A phenylalanine on one of the strands of 8-oxo-dGTP diphosphatase from Novosphingobium offers its ring to the binder studied here, a nanobody. Around it lie leucines, a proline and a few acidic side chains.

Target sequence: MILPVVAVALLREDGHILMQRRPEGKQHGGLWEFPGGKIDPGEGPIEAALREMDEELGVGLEARALMPVSFAHSDEVHSDERHRVLLLLYMARAWSGDPVAREGQQFAWVAPDALPDLDMPPLDIPLVRDLLRWIGAGATQGK

Starting nanobody: QVQLQESGGGLVQAGGSLRLSCAASGNTFSTYVMGWYRQAPGKEREFVAAIAVSGSTAYADSVKGRFTISRDNAKNTVYLQMNSLKPEDTAVYYCASIFYGYWGQGTQVTVSS

Predicted structure:
């Protein structure tokens, strides 16, 4: 069985995206990633995204604020047989509360143009590319 | 609200092929990533394949190389081409709106040995 893992790109009004960096010595330590986590038993993907943003950052999201961006699959990376992962990226432009690092991570607001320069886990790399495509399409609409 | 309608299921001999279709109606975001799940009798529903509006795909190991997911964005329709079918592929196949957790009514696929 493959369980989706959820992540959220928090897009600030100035266009910056929140990225987080796990402490050295943890899985993906020292790498920058979108905040998120595993879906709990009995939980849907939207509910998991809302819960993870509160747990990791103290950010309150509502379901209607989440927009789908893209996904990446761990089959191409280093997943073991039991942890086949489908990483789902949402984006949000509205939330309550100011982010606070609640799990010992660092975080930074990163300009879209600087995202590709971050050292990231393999699954996050294609998600950044797709996010930038999504943002660029909106910017060119001239609204 | 998304509405999902599957078609193309049926009875086929092992080694055969079927093509499933899923017509979707709803807002753009609810169909942004579509996919297929399946449920065999007495088992949990399992992921089969997903496809984004961009064309990016993912597959479960059990179907990789045999099944192909595709979509026609103009028709808002998703397809699952199933080749080299095995009796173990027997299940109800559900079209899904992956990011929102919505499913269709399902279509039965039966693979006889």
């Amino acid at each position: 069985m493959i369980l989706p893992v959820v992540a959220v790109a928090l897009l600030r009004e100035d266009g910056h995206i929140l990225m987080q960096r796990r402490p050295e010595g943890k899985q993906h330590g020292g790498l920058w990633e979108f905040p998120g986590g595993k879906i709990d038993p009995g939980e849907g993907p939207i509910e998991a995204a809302l819960r993870e943003m509160d747990e990791e950052l103290g950010v309150g999201l509502e379901a209607r604020a989440l927009m789908p961006v893209s996904f990446a699959h761990s089959d191409e990376v280093h997943s073991d047989e039991r942890h086949r992962v489908l990483l789902l990226l949402y984006m949000a432009r509205a939330w309550s509360g100011d982010p606070v690092a609640r799990e010992g991570q660092q975080f930074a607001w990163v300009a879209p143009d600087a995202l590709p320069d971050l050292d990231m886990p393999p699954l996050d790399i294609p998600l950044v590319r797709d996010l930038l495509r999504w943002i660029g399409a909106g910017a060119t609409q001239g609204k | 609200q998304v509405q999902l309608q599957e078609s193309g299921g049926g009875l086929v001999q092992a080694g055969g092929s079927l093509r499933l279709s899923c017509a979707a109606s709803g807002n753009t975001f609810s169909t942004y990533v579509m996919g297929w799940y399946r449920q065999a009798p007495g088992k949990e529903r399992e992921f089969v394949a997903a496809i984004a509006v961009s064309g990016s795909t993912a597959y479960a190991d059990s179907v990789k190389g045999r099944f192909t997911i595709s979509r026609d964005n103009a028709k808002n329709t998703v397809y699952l081409q199933m080749n080299s079918l095995k009796p173990e592929d027997t299940a109800v196949y559900y079209c899904a709106s992956i990011f929102y957790g919505y499913w269709g009514q399902g279509t039965q696929v039966t693979v006889s040995s």

All structures and all changes in binding described here are computed, and none has been checked by experiment. Residues are numbered sequentially along each chain, without an antibody numbering scheme.

At the start, the nanobody's Val33, Ala50 and Ala58 gather around that ring, the target's Phe71. Phe99, in the nanobody's CDR3 loop, lies against the target's Pro68, Ser70, Leu88, Leu89 and Tyr90. Each round mutates the template, meaning the best design so far, and is compared with it.

Q: What does S56K do in CDR2?

A: It gives a predicted gain, and Lys56 enters the template. The nanobody's Ser56 only grazes the target's Phe71. Lysine lies along that residue, hydrogen-bonds to its backbone and forms a salt bridge with the target's Asp130. A long carbon chain with a charged tip seems well suited to a ring with an acid nearby.

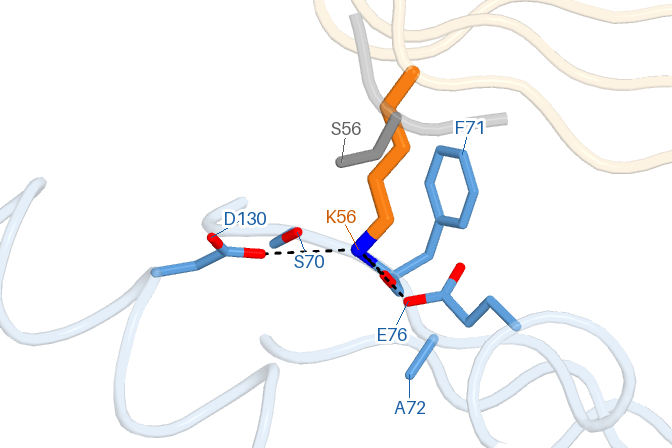
S56K beside the target's Phe71 and Asp130, with the old side chain gray, the new one orange and target residues blue. These views use one predicted model apiece and draw its polar contacts as dashes; the text follows the consensus of the predictions, so the two can differ.

Q: How does A58L/F99W fare?

A: It ranks far worse, and the template stands. The nanobody's Ala58 in CDR2 rests on the target's Phe71 and His73, while Phe99 fills the patch by Leu88 and makes a backbone hydrogen bond to Tyr90. With both enlarged, no reliable complex is predicted. Crowding is plausible, but it cannot be pinned on either mutation.

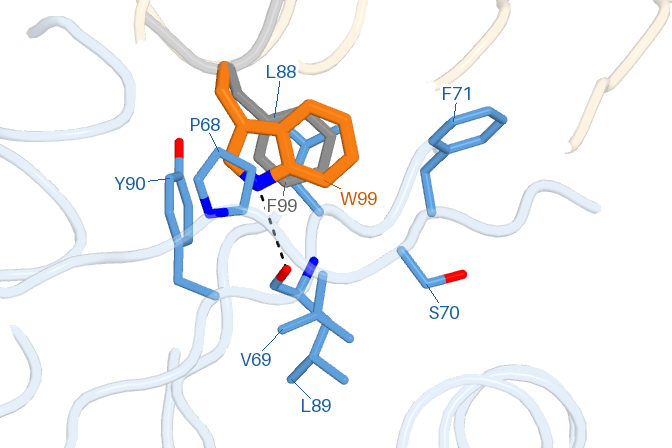
F99W with the target's Pro68, Ser70, Leu88, Leu89 and Tyr90.

Q: What if two aromatic rings become aliphatic, in Y32I/F99L?

A: The result is a predicted loss, so neither is kept. In CDR1, Ile32 holds on to the target's Pro68 but gives up Tyr32's contact with Val69. Leu99 keeps the backbone bond to Tyr90 yet no longer reaches Ser70 or Leu89. New contacts elsewhere, including the nanobody's Phe29 on the target's Trp134, apparently do not compensate.

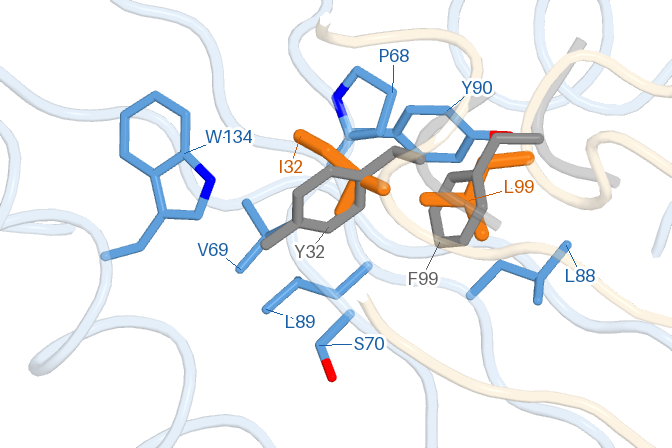
Y32I/F99L near the target's Pro68, Val69, Ser70, Leu89 and Tyr90.

Q: What happens with K56N, which is polar but uncharged?

A: It ranks worse, and lysine stays. Asn56 still touches the target's Phe71 and bonds to its backbone, but the salt bridge to Asp130 is gone. This suggests that the charge pair accounts for part of lysine's advantage.

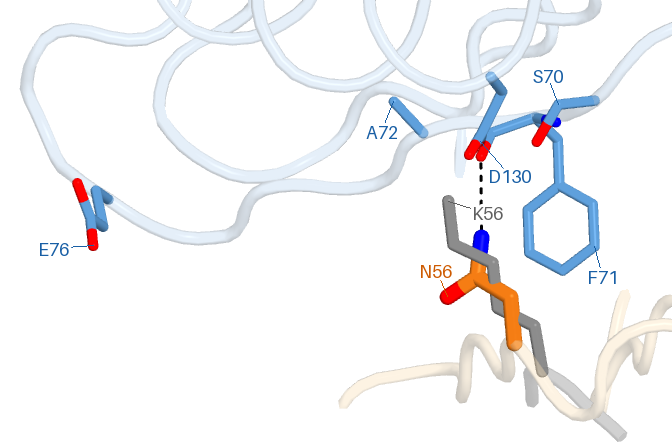
K56N next to the target's Phe71 and Asp130.

Q: How does CDR3 respond to Y100V/G101K?

A: With a predicted loss, leaving the template unchanged. The nanobody's Tyr100 covers the target's Ile46 and Pro68, whereas valine merely brushes Ile46. Lys101 settles against Pro45, which glycine hardly reached. Farther off, the nanobody's Lys64 loses its salt bridge to the target's Asp75. The missing ring may matter, though this pair cannot show that.

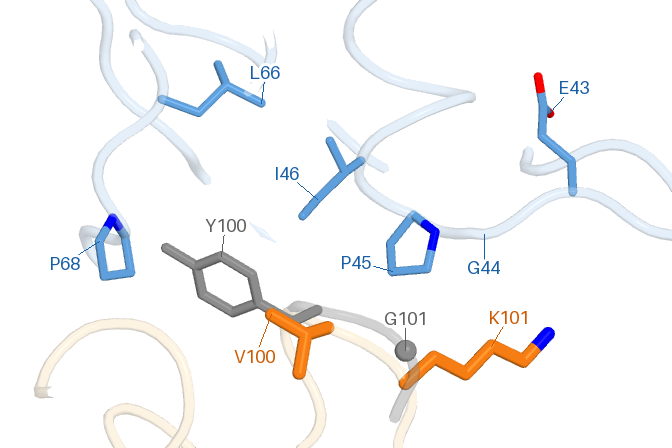
Y100V/G101K with the target's Pro45, Ile46 and Pro68.

Q: And the purely hydrophobic K56L?

A: Leucine ranks worse and is dropped. It still leans on the target's Phe71, but its side chain can provide neither the hydrogen bond nor the salt bridge to Asp130. Of the four residues seen here, only lysine reaches that acid with a positive charge, which probably explains its lead.

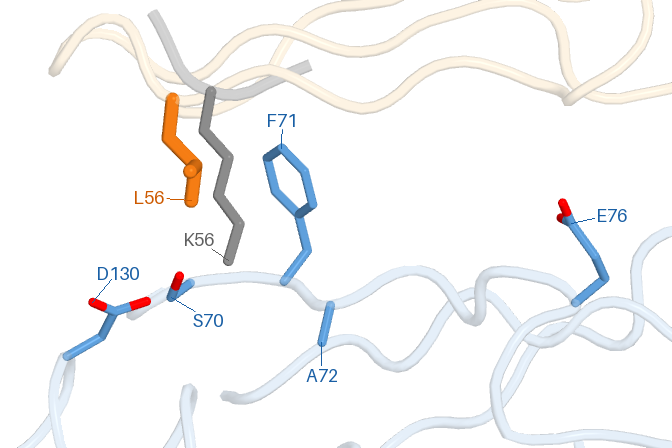
K56L beside the target's Phe71 and Asp130.

Q: What comes of A52M/S54D in CDR2?

A: A predicted gain, and both join Lys56 in the template. The nanobody's Ala52 scarcely meets the target's Phe71, while the longer, flexible methionine reaches Ser70. Position 54 has no lasting contact as either serine or aspartate. The added packing is the visible change, but the credit belongs to the pair.

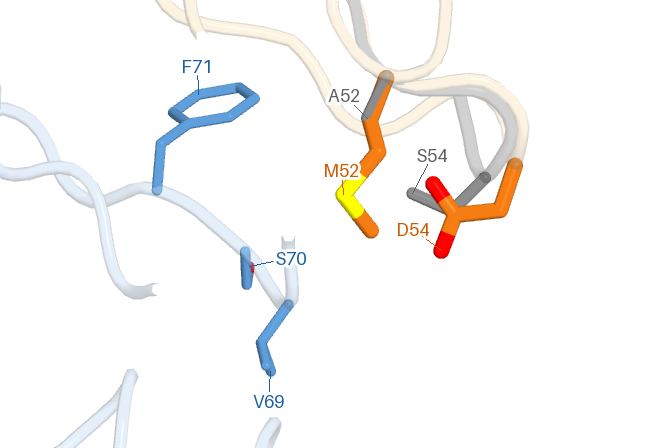
A52M/S54D near the target's Val69, Ser70 and Phe71.

Q: Where does T57I/G101V land?

A: Far below the template, so it is set aside. In CDR2, Ile57 skims the target's Phe71 just as threonine does, and in CDR3, Val101 adds contact with Pro45. The contacts do not explain the drop. Glycine permits backbone shapes that branched residues resist, so loop strain is one possibility.

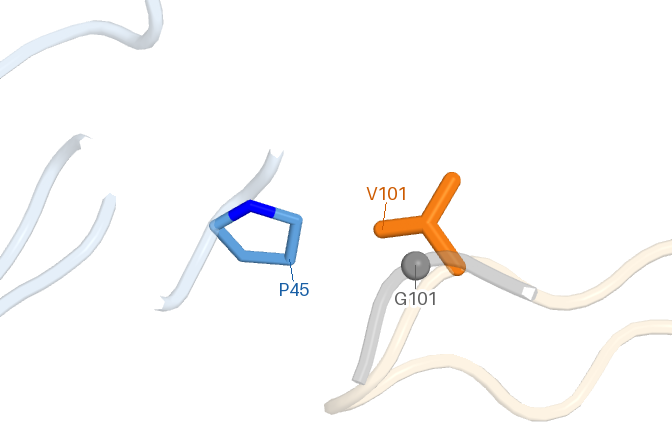
G101V beside the target's Pro45.

Q: What about V53I, one carbon larger?

A: The ranking is essentially unchanged, and Val53 stays. Neither side chain at this CDR2 position keeps steady contact with the target, so the extra carbon presumably has nothing to work on.

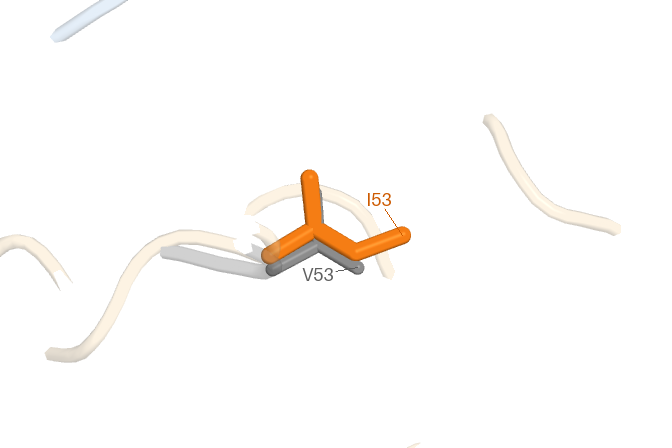
V53I, with no target residue near enough to be drawn.

Q: What does F99D do on its own?

A: It brings a large predicted loss and is rejected. Aspartate puts a short, charged side chain where the nanobody's ring meets the target's Pro68, Leu88, Leu89 and Tyr90, and the model no longer finds a dependable docking position. Burying a charge among such residues is generally costly. This single mutation ties the loss directly to position 99.

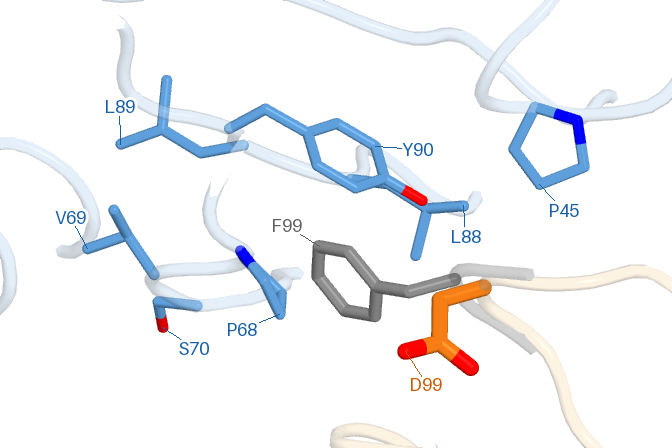
F99D with the target's Pro68, Leu88, Leu89 and Tyr90.

Q: And next door, Y100E?

A: It ranks far worse, so Tyr100 remains. Glutamate gives up the ring's contact with the target's Pro68 and only fringes Pro45 and Ile46. The nanobody's Phe29 picks up Ile46 and Tyr90 without rescuing the design. Valine also lost Pro68, so this spot probably wants a broad, largely nonpolar side chain.

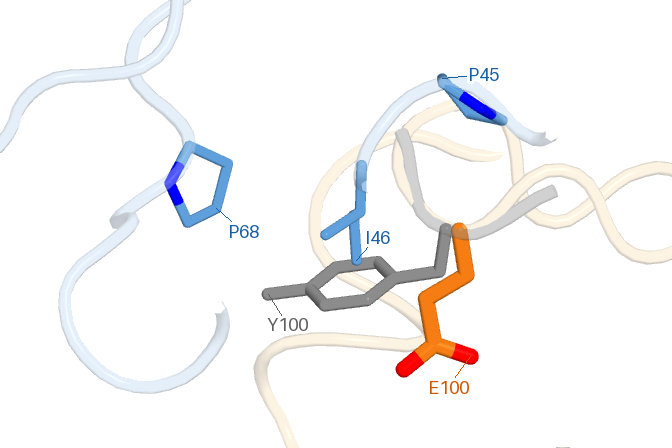
Y100E near the target's Pro45, Ile46 and Pro68.

Q: What follows from Y32V/A58L?

A: A large predicted loss, and neither mutation is carried forward. Val32 keeps the target's Pro68 but loses tyrosine's packing and backbone hydrogen bond at Val69. Leu58 adds Leu86 to its contacts with Phe71 and His73, while the nanobody's Ala50 comes off Phe71. Leucine may disturb the fit around that ring, although it is never tested alone.

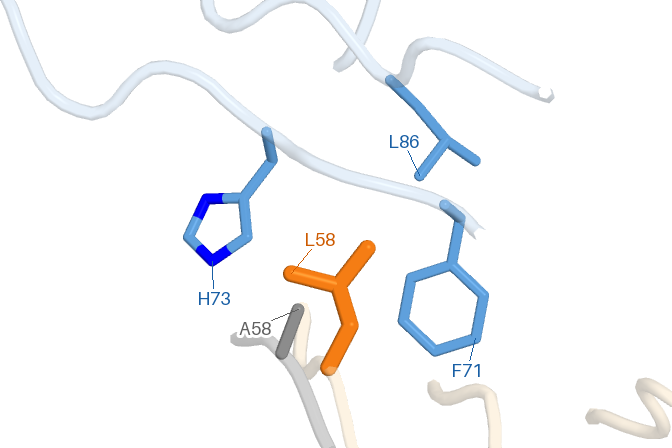
A58L with the target's Phe71, His73 and Leu86.

Q: How does Y32N/F99L compare with the template?

A: It ranks far worse and is discarded. Tyr32's contacts with the target's Pro68 and Val69 and Phe99's hold on the leucine patch give way to no trustworthy arrangement at all. Shrinking two neighbors of Pro68 together may leave too little to position the nanobody.

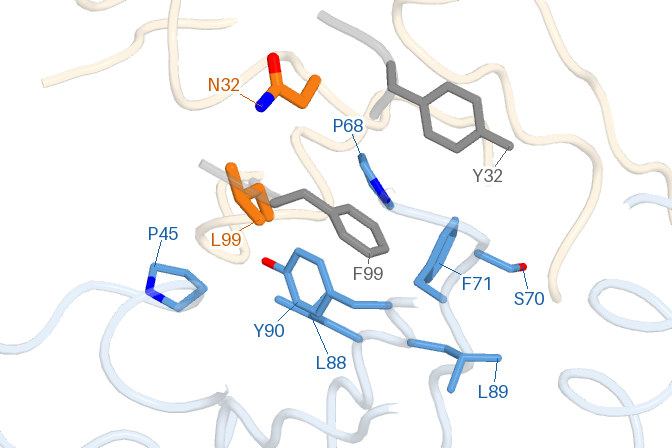
Y32N/F99L near the target's Pro68, Ser70, Leu88 and Tyr90.

Q: What about M52H/F99L, which leaves Tyr32 in place?

A: This too is a large predicted loss, and the template holds. Histidine replaces the flexible methionine that rests on the target's Ser70, and leucine replaces the ring that also touches it. The resulting placement is too uncertain to read contacts from. Every design with Leu99 has ranked lower, though each carries a second mutation.

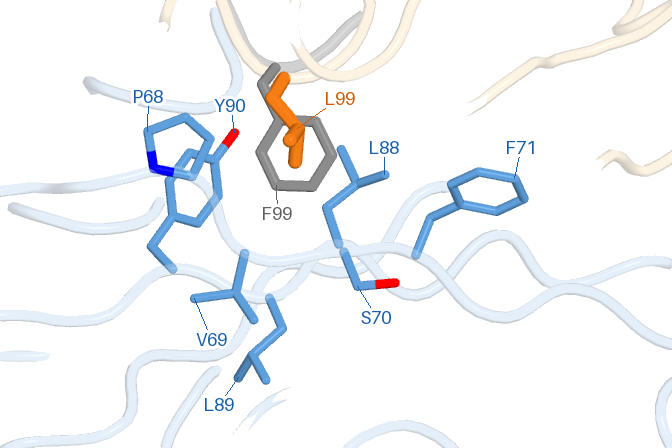
F99L with the target's Pro68, Ser70, Leu88, Leu89 and Tyr90.

Q: What does F29D/Y32T do to CDR1?

A: It ranks better, and both mutations enter the template. Position 29 has no stable target contact before or after. Thr32 keeps Pro68 but loses the packing and hydrogen bond at Val69, so local contacts do not explain the gain.

The additions lie elsewhere. The nanobody's Ala58 now meets the target's Glu76, Tyr59 makes a backbone hydrogen bond to it, and Lys64 bonds to the backbone of Asp75. Meanwhile Met52 leaves Ser70 and Ala58 leaves His73. The nanobody may have shifted toward the acidic pair. Other replacements of Tyr32 lost in other combinations, so neither threonine nor smaller size can be credited alone.

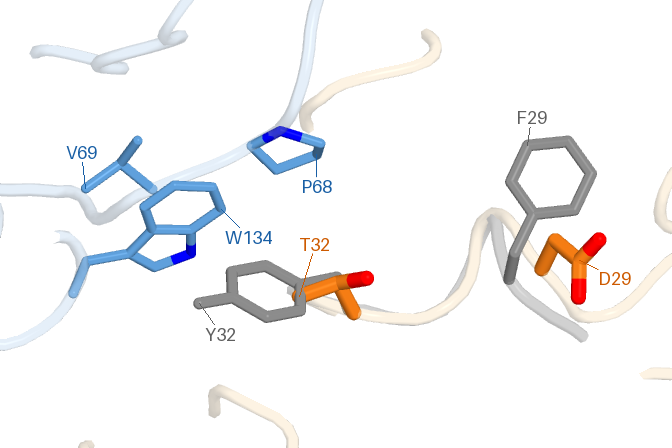
F29D/Y32T near the target's Pro68, Val69 and Trp134.

Q: What is the effect of Y59M/G101A?

A: The design ranks far worse, and the template is kept. In CDR2, Met59 lacks Tyr59's backbone bond to the target's Glu76 and only grazes His73. Ala58 also loses Glu76, Lys64 its bond to the Asp75 backbone, and Arg45 its contact with the target's Met1. Ala101 gains Pro45, as lysine and valine did in their losing pairs. Methionine has the same backbone groups as tyrosine, so the lost bond suggests a change in positioning, which either mutation could cause.

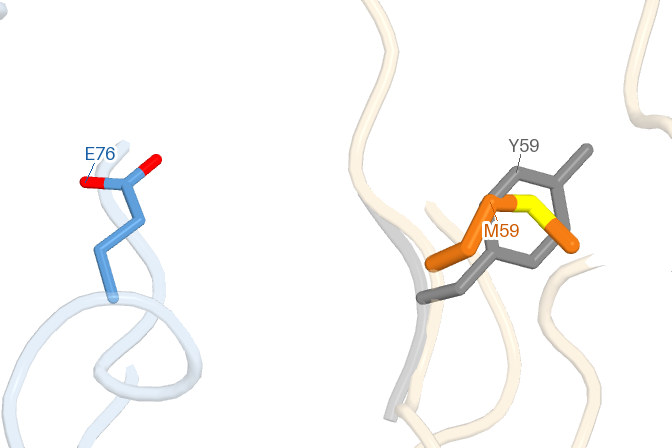
Y59M beside the target's Glu76.

The best design overall comes from round 15 and carries F29D/Y32T/A52M/S54D/S56K. It ranks far better than the start, and its interface is predicted with confidence.

Final nanobody: QVQLQESGGGLVQAGGSLRLSCAASGNTDSTTVMGWYRQAPGKEREFVAAIMVDGKTAYADSVKGRFTISRDNAKNTVYLQMNSLKPEDTAVYYCASIFYGYWGQGTQVTVSS

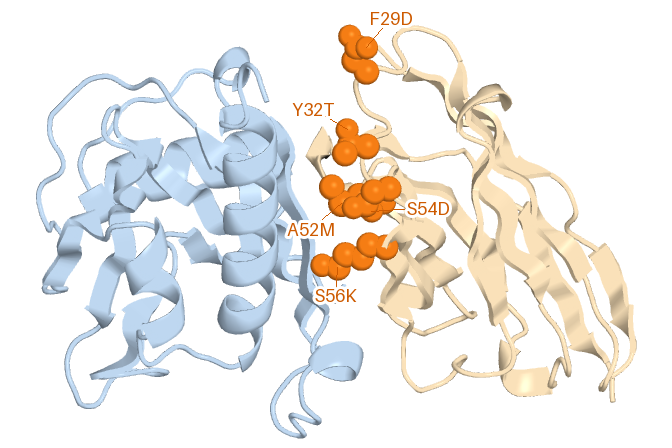
The whole final complex, with the target pale blue, the nanobody pale orange and side chains that differ from the start shown as orange spheres.

The predictions favor a nanobody that covers two neighboring hydrophobic areas of this target. The patch around the target's Pro68, Leu88 and Tyr90 is best served by Phe99, with its backbone bond to Tyr90, flanked by Ile98 on Leu86 and Leu88 and by Tyr100 on Ile46 and Pro68. The target's Phe71 takes the small side chains of Val33, Ala50 and Ala58, together with Lys56, whose length and charge also reach Asp130.

At the edge, the favored design meets the target's Asp75 and Glu76 through backbone hydrogen bonds involving its Tyr59, Asp61 and Lys64, plus a salt bridge from Lys64 to Glu76. Asp29 with Thr32, and Met52 with Asp54, are supported only as pairs.

The predictions argue most clearly against acids at nanobody positions 99 and 100 and against giving up the lysine at 56. More tentatively, since these were tried only in combination, they disfavor resizing Phe99, enlarging Ala58 and replacing Tyr59 or Gly101. Extra contact with the target's Pro45 never comes with a predicted gain.